Side-chain substitutions in a minibinder against an SRPBCC family protein

The target is an SRPBCC family protein from Actinomycetota.

Target sequence: MNLSKFAVTIEINSNIEKVWQELTNWEAQSKWMLLTKVWSHRTTNHLGTKIFAFTGVAPQNFPITKRNAFPRLGILDEMEITEWLPPTFCKVVHTGKVIKGMGTFELVKISDQKIRFNWYEEIEAPTLVLALIRPGILLSVRFSLWRFARSVA

Starting binder sequence: SDLFLSEKEVKLGKKSLKKMIKYIKKNADALKSGDSKKRIAIDYVIPVAAFLAIALKEHAKLQ

Predicted complex (target, then binder):
């Protein structure tokens, strides 16, 4: 079993509070992540919040749930928040059958209207499959984060 | 308007997409079979290839 590490860093011309609010509006991620539907079961203190992201070919108005997120239609990512330090840091663990590991979202204030967003993942999966898709994942995430940066600027 | 991929990244993306499409074509029978390892692999590759194809298309519109 091998961990594969993925890191993308972008700068966003916005303030840290607005970026944090928009980033952690989990369901709204569907607007800037391509081919992805996001839903969540929030807790009152955020720790233990369950986040689900299904990436695949299902139509956008089709209601995706855990029960109908079939593997042939895409990949279901199941996450749980394990660290919550607003407005700068959030850690999740990937608890699903397909994607296992951890991820972090980190915001670093450069100035009042410029922040750095560090997206980081450690994913457990067969090494050959990850090697094949690694460039695709990194470039696709860069595109998604670029769309996010434009939406909050 | 700012571009989100460099020329090197576009070249890498096109090459990666070709590899993923070749993999999908070579292993398409796994979508019908009960071979769980090949099905899991294909289920990873298809959405990533689709995602990358869209990203490359959108980048080309900005040029």
């Amino acid at each position: 079993m091998n961990l594969s590490k993925f890191a993308v860093t972008i700068e966003i011309n916005s303030n840290i509070e607005k970026v944090w609010q928009e980033l952690t509006n989990w369901e709204a991620q569907s607007k800037w992540m391509l081919l992805t539907k996001v839903w969540s079961h929030r807790t009152t203190n955020h720790l233990g919040t369950k986040i689900f992201a299904f990436t695949g070919v299902a139509p956008q108005n089709f209601p995706i749930t855990k029960r109908n997120a079939f593997p042939r239609l895409g990949i279901l990512d199941e996450m749980e928040i394990t660290e919550w330090l607003p407005p700068t840091f959030c850690k999740v663990v990937h608890t699903g059958k397909v994607i296992k590991g951890m991820g972090t979202f980190e915001l670093v204030k450069i100035s009042d209207q410029k922040i750095r967003f560090n997206w980081y993942e450690e994913i457990e999966a067969p090494t050959l499959v990850l090697a094949l898709i690694r460039p695709g994942i990194l470039l696709s995430v860069r595109f998604s984060l670029w769309r996010f940066a434009r939406s909050v600027a | 308007s700012d571009l989100f991929l460099s020329e090197k990244e576009v070249k890498l993306g096109k090459k990666s997409l070709k590899k993923m499409i070749k993999y999908i074509k070579k292993n398409a029978d796994a979508l019908k079979s009960g071979d769980s390892k090949k099905r899991i692999a294909i289920d990873y590759v298809i959405p990533v290839a689709a995602f990358l194809a869209i990203a490359l298309k959108e980048h080309a519109k900005l040029q």

Every structure here is predicted, and every binding outcome is inferred from those predictions rather than measured.

The starting binder is the first reference, the design against which a variant is judged. The first variant puts arginine in place of its Leu62, a second-helix residue that rests against the target's Trp146. This substitution is expected to lower affinity and is dropped. Arginine still reaches Trp146 but lies near the target's Arg150, and the binder's Asp2 loses its backbone hydrogen bond to Trp146. Repulsion between the positive charges is a likely cause.

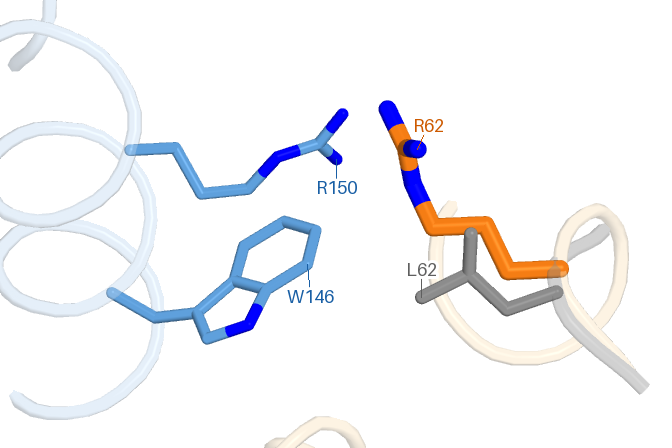
Arginine (orange) in place of the binder's Leu62 (gray), with the target's Trp146 and Arg150 in blue. Only one of the repeated predictions is pictured each time, with dashes for its possible hydrogen bonds; only those that persist from model to model count as bonds in the text.

Lysine in place of Leu12 alters a first-helix residue that contacts the target's Pro135. It leaves the binder's predicted hold looser, so leucine stays. Lysine keeps the Pro135 contact, but the Asp2 hydrogen bond disappears again. A charged side chain probably suits the nonpolar proline ring less well than leucine does.

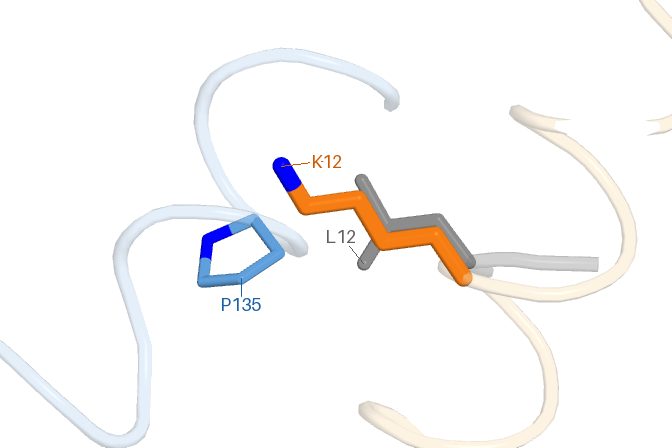
Lysine in place of Leu12, beside the target's Pro135.

In the binder's second helix, Asp43 only grazes the target's Pro71, Arg72 and Ile75. With leucine in its place, predicted binding holds steady, and the reference is unchanged. Leucine brushes Pro71, Gly74 and Ile75, and the binder's Arg39 no longer sits near the like charge of Arg72. These contacts may be too light to matter.

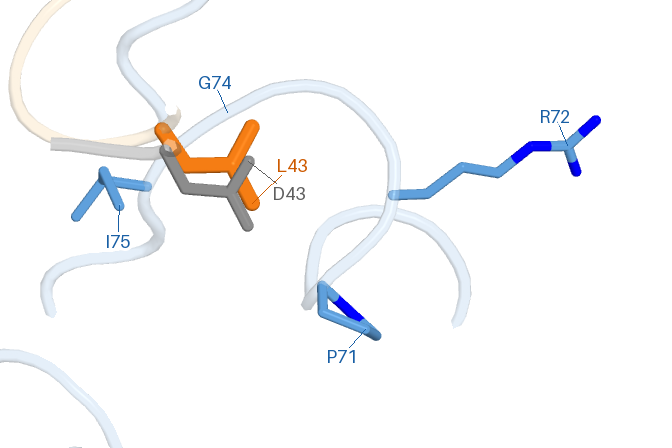
Leucine in place of Asp43, with the target's Pro71, Arg72, Gly74 and Ile75.

Leu52, in the same binder helix, lies against the target's Gly136 and Leu139 and makes a backbone hydrogen bond to Ser140. Tryptophan in its place is expected to lower affinity sharply and is discarded. The variant cannot be placed reliably on the target, so its contacts are unknown. Plausibly, the double ring is too large for a spot where two helices meet closely.

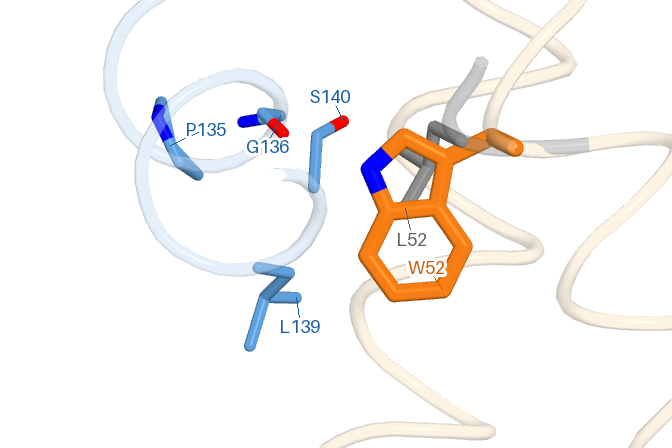
Tryptophan in place of Leu52, with the target's Pro135, Gly136, Leu139 and Ser140.

The binder's Met20 reaches from the first helix to the target's Leu132 and Ile133. Tryptophan in its place leaves the modelled hold far looser, and methionine is retained. No dependable bound arrangement emerges here either. A rigid, bulky ring may not fit the space that flexible methionine occupies.

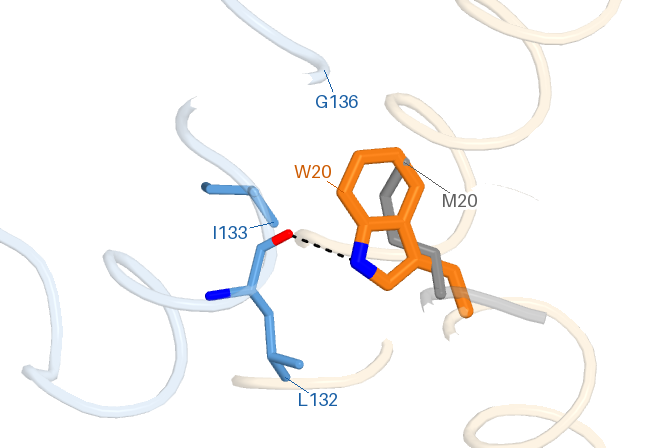
Tryptophan in place of Met20, with the target's Leu132, Ile133 and Gly136.

Phe4, in the binder's opening loop, contacts the target's Phe143 and Trp146. With proline in its place, predicted binding improves, and this variant becomes the reference. Proline keeps both aromatic partners, while the binder's Leu5, Leu12 and His59 gain contacts with the target's Arg142, Leu139 and Phe143, respectively. Proline restricts the backbone, which may settle the loop into a shape that fits the target helix.

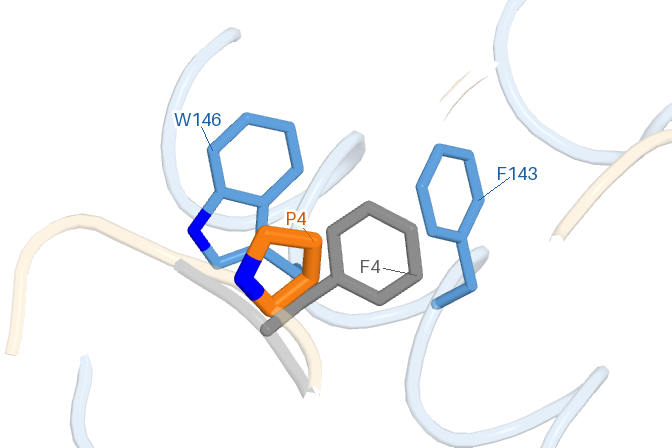
Proline in place of Phe4, with the target's Phe143 and Trp146.

Next door in the binder, Leu3 makes only glancing contact with the target's Trp146. Phenylalanine in its place is expected to lower affinity and is not kept. The new ring touches Trp146 just as faintly, so the contacts do not explain the loss.

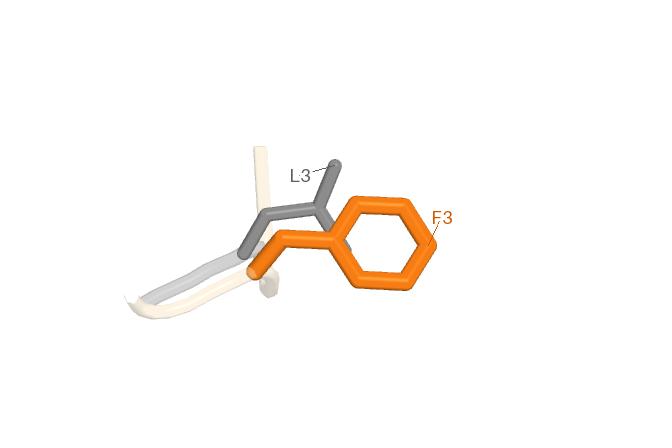
Phenylalanine in place of Leu3, with no target residue near enough to draw.

Phe51, in the binder's second helix, sits against the target's Leu34 and Ser140. Glutamine in its place leaves the predicted hold tighter and joins Pro4 in the reference. Glutamine keeps both partners, adds the target's Leu35 and Thr55, and forms a hydrogen bond to the Leu34 backbone. The binder's Ile54 loses contact with Leu34, and His59 with Phe143. The likely advantage is that an amide can satisfy a polar backbone group that a phenyl ring can only cover.

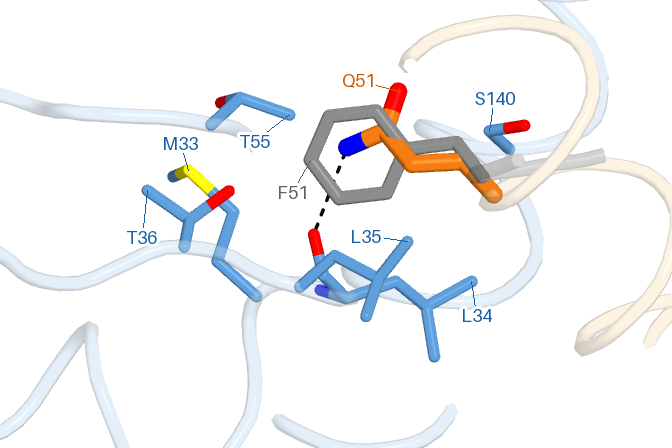
Glutamine in place of Phe51, with target residues including Leu34, Leu35, Thr55 and Ser140.

A turn earlier, the binder's Val48 nestles against the target's Ile133, Gly136 and Ile137. With isoleucine in its place, computed binding holds steady, so valine stays. Isoleucine meets the same residues, suggesting that its extra carbon fits but finds nothing new.

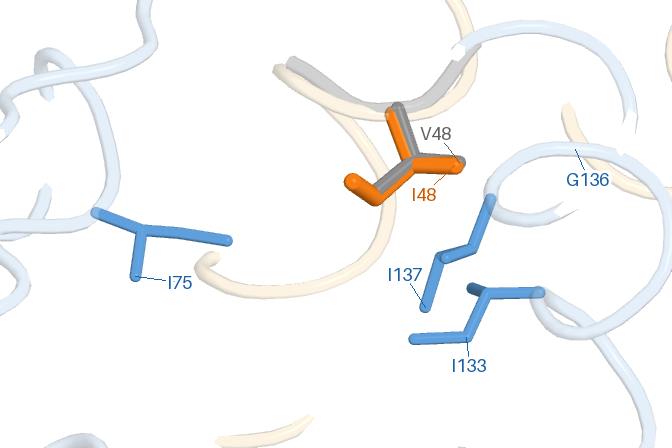
Isoleucine in place of Val48, with the target's Ile75, Ile133, Gly136 and Ile137.

Leucine in place of Met20 revisits the binder's contact with the target's Leu132 and Ile133. It is expected to leave affinity intact, and the reference stands. Leucine keeps both partners, though the binder's Val45 loses them. Together with the tryptophan result, this suggests a site suited to medium-sized nonpolar side chains.

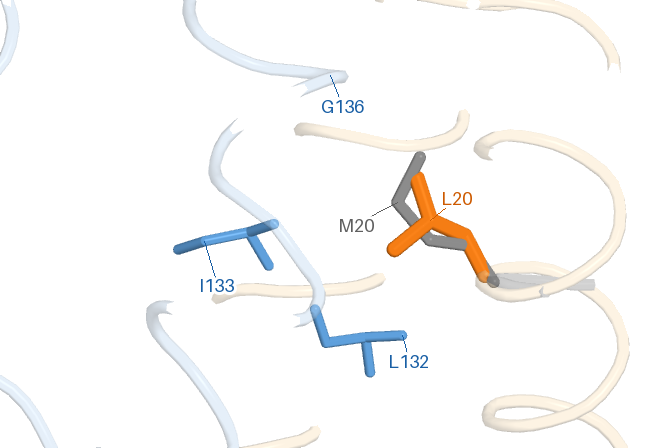
Leucine in place of Met20, with the target's Leu132, Ile133 and Gly136.

Ile46, in the binder's second helix, has no consistent contact with the target in this reference. Methionine in its place leaves the predicted hold as it was and is not adopted. Methionine finds no lasting partner either, which probably explains the indifference.

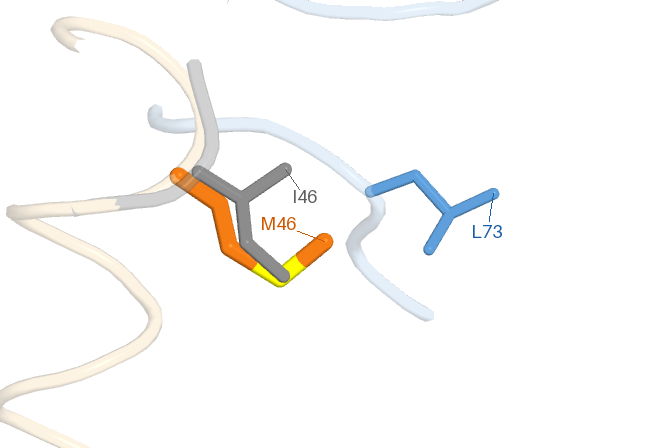
Methionine in place of Ile46, with the target's Leu73.

Gly13, in the binder's first helix, just reaches the target's Leu139. With glutamate in its place, predicted binding weakens greatly, so glycine remains. Glutamate presses against the target's Pro135 and Leu139, and the binder's opening loop shifts: Leu3 takes over Phe143 and Trp146 from Pro4, while Leu5 trades Arg142 for Leu139. The likely trouble is bulk and charge wedged against a nonpolar surface, a reminder that a new contact is not always a favorable one.

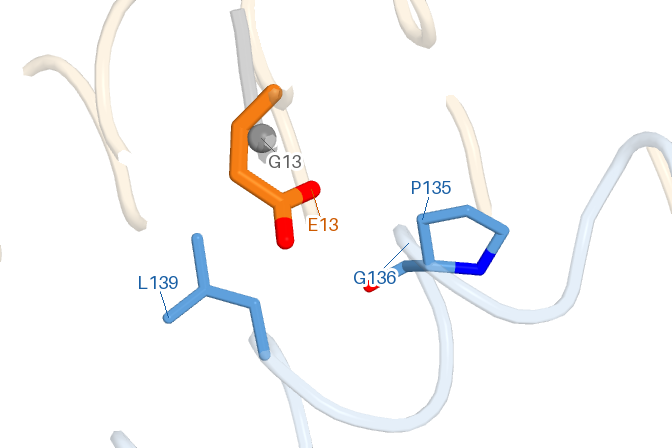
Glutamate in place of Gly13, with the target's Pro135, Gly136 and Leu139.

Pro47 lies within the binder's second helix, touching the target's Thr55 and Ile75. Valine in its place is expected to raise affinity and enters the reference alongside Pro4 and Gln51. Valine keeps only Thr55, but its surroundings rearrange. The binder's Tyr23 and Ala41 gain the target's Val129, and Ile40 gains Val98. The binder's Tyr44 gives up both its packing and its hydrogen bond with Val98, and Arg39 is no longer close to the target's Arg72. Proline interrupts a helix's backbone hydrogen bonding, so replacing it may let this helix seat better.

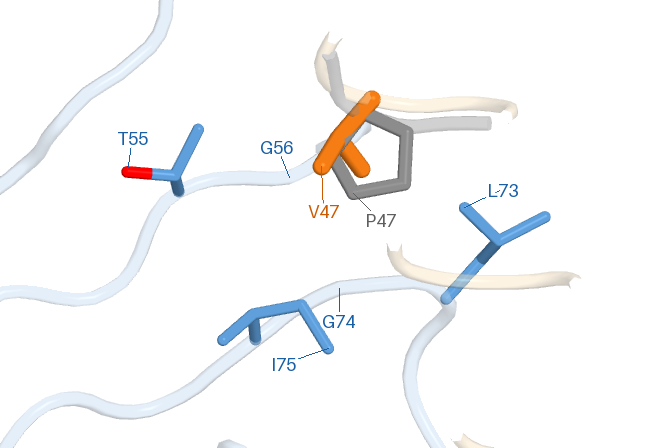
Valine in place of Pro47, with target residues including Thr55, Leu73 and Ile75.

In this reference, the binder's Asp43 rests on the target's Leu73. Leucine in place of Asp43 leaves the modelled hold as it was, and aspartate stays. Leucine contacts both Leu73 and Ile75, while the binder's Tyr44 loses the target's Leu130. The gain and the loss may cancel.

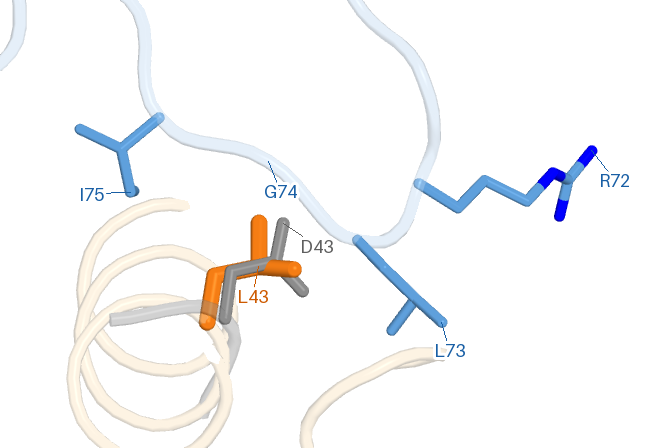
Leucine in place of Asp43, with the target's Arg72, Leu73, Gly74 and Ile75.

Back in the binder's opening loop, Leu3 still only skims the target's Trp146. With alanine in its place, predicted binding holds steady, and the reference is unchanged. Alanine skims Trp146 too, so the rest of the leucine side chain probably contributes little.

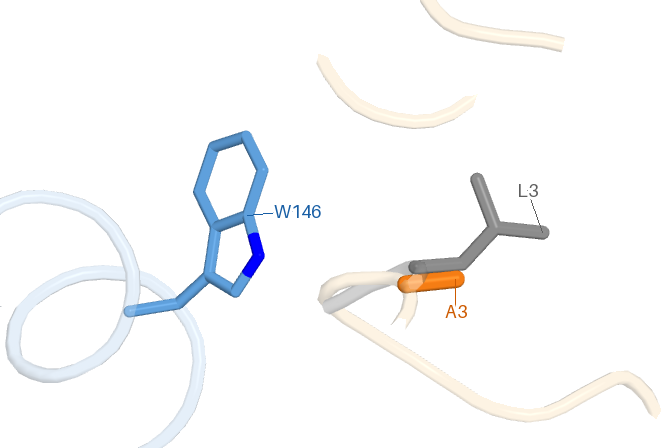
Alanine in place of Leu3, with the target's Trp146.

Tyr44, in the binder's second helix, now lies against the target's Ile75, Leu130 and Ile133. Methionine in its place is expected to leave affinity intact and is not carried forward. It keeps Ile75 and Ile133 and exchanges Leu130 for Thr127. Nonpolar packing seems to matter more here than the ring or its hydroxyl.

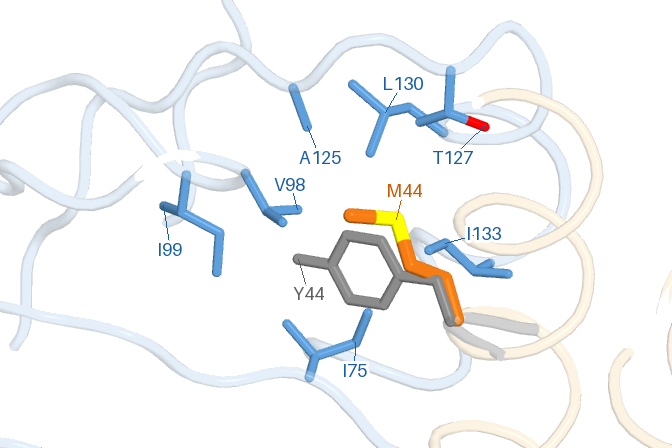
Methionine in place of Tyr44, with target residues including Ile75, Thr127, Leu130 and Ile133.

Ser16, in the binder's first helix, contacts the target's Pro135. Tryptophan in its place leaves the predicted hold about the same, so serine is kept. The ring retains Pro135 and adds Leu132, but the binder's Leu12, Tyr23 and Tyr44 lose the target's Pro135, Val129 and Leu130, respectively. There appears to be room for bulk, at the price of packing elsewhere.

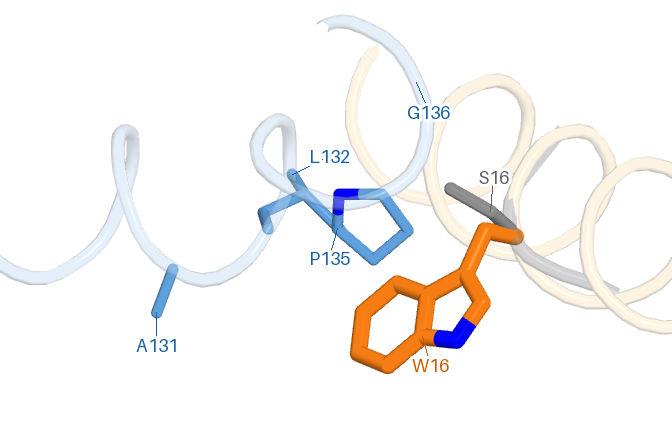
Tryptophan in place of Ser16, with the target's Ala131, Leu132, Pro135 and Gly136.

Isoleucine in place of Asp43 again changes the binder residue resting on the target's Leu73. With this substitution, computed binding holds steady, and the reference stands. Isoleucine spreads across Leu73, Gly74 and Ile75, while the binder's Tyr44 loses the target's Leu130. As with leucine, broader contact with this target loop seems to bring no net benefit.

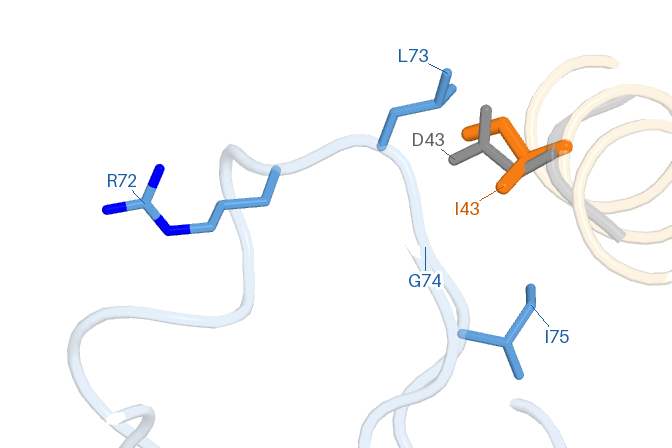
Isoleucine in place of Asp43, with the target's Arg72, Leu73, Gly74 and Ile75.

The best design overall carries proline in place of Phe4, valine in place of Pro47 and glutamine in place of Phe51. It is predicted to bind far better than the starting binder, and its interface is modelled with confidence.

Final binder sequence: SDLPLSEKEVKLGKKSLKKMIKYIKKNADALKSGDSKKRIAIDYVIVVAAQLAIALKEHAKLQ

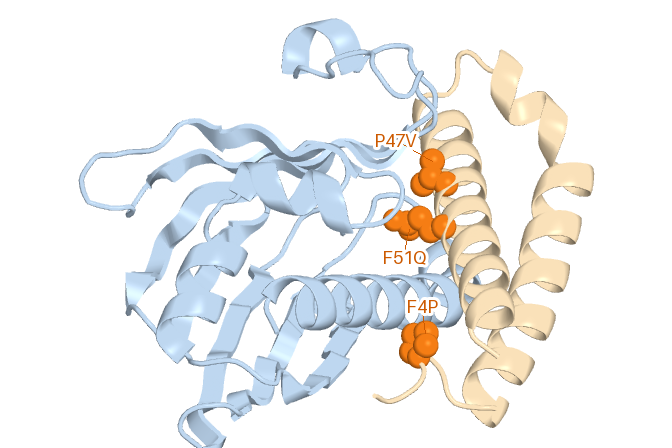
The whole final complex, with the target in pale blue, the binder in pale orange and the side chains that differ from the start as orange spheres.

The predictions favor a binder that covers the target's largely nonpolar helical stretch from Val129 to Trp146. The binder's Met20, Tyr23, Tyr44, Val45 and Val48 gather around the target's Leu132 and Ile133, while Leu12 covers Pro135 and Leu52 covers Gly136 and Leu139. Farther along, the binder's Glu9 forms a salt bridge with the target's Arg142, and Pro4, Ala55 and Leu62 meet the aromatic patch of Phe143 and Trp146. Medium-sized nonpolar side chains suit the middle of this interface, where leucine at binder position 20, methionine at 44 and isoleucine at 48 are each tolerated without gain.

They also favor proline at position 4 in the binder's loop, valine over proline at 47 within its helix, and glutamine at 51, where it can hydrogen-bond to the backbone of the target's Leu34. Extra nonpolar contact at binder positions 16 and 43 brings no predicted benefit. The choices to avoid are tryptophan at 20 or 52, glutamate in place of the small Gly13, lysine at 12, phenylalanine at 3, and arginine at 62, close to the target's Arg150.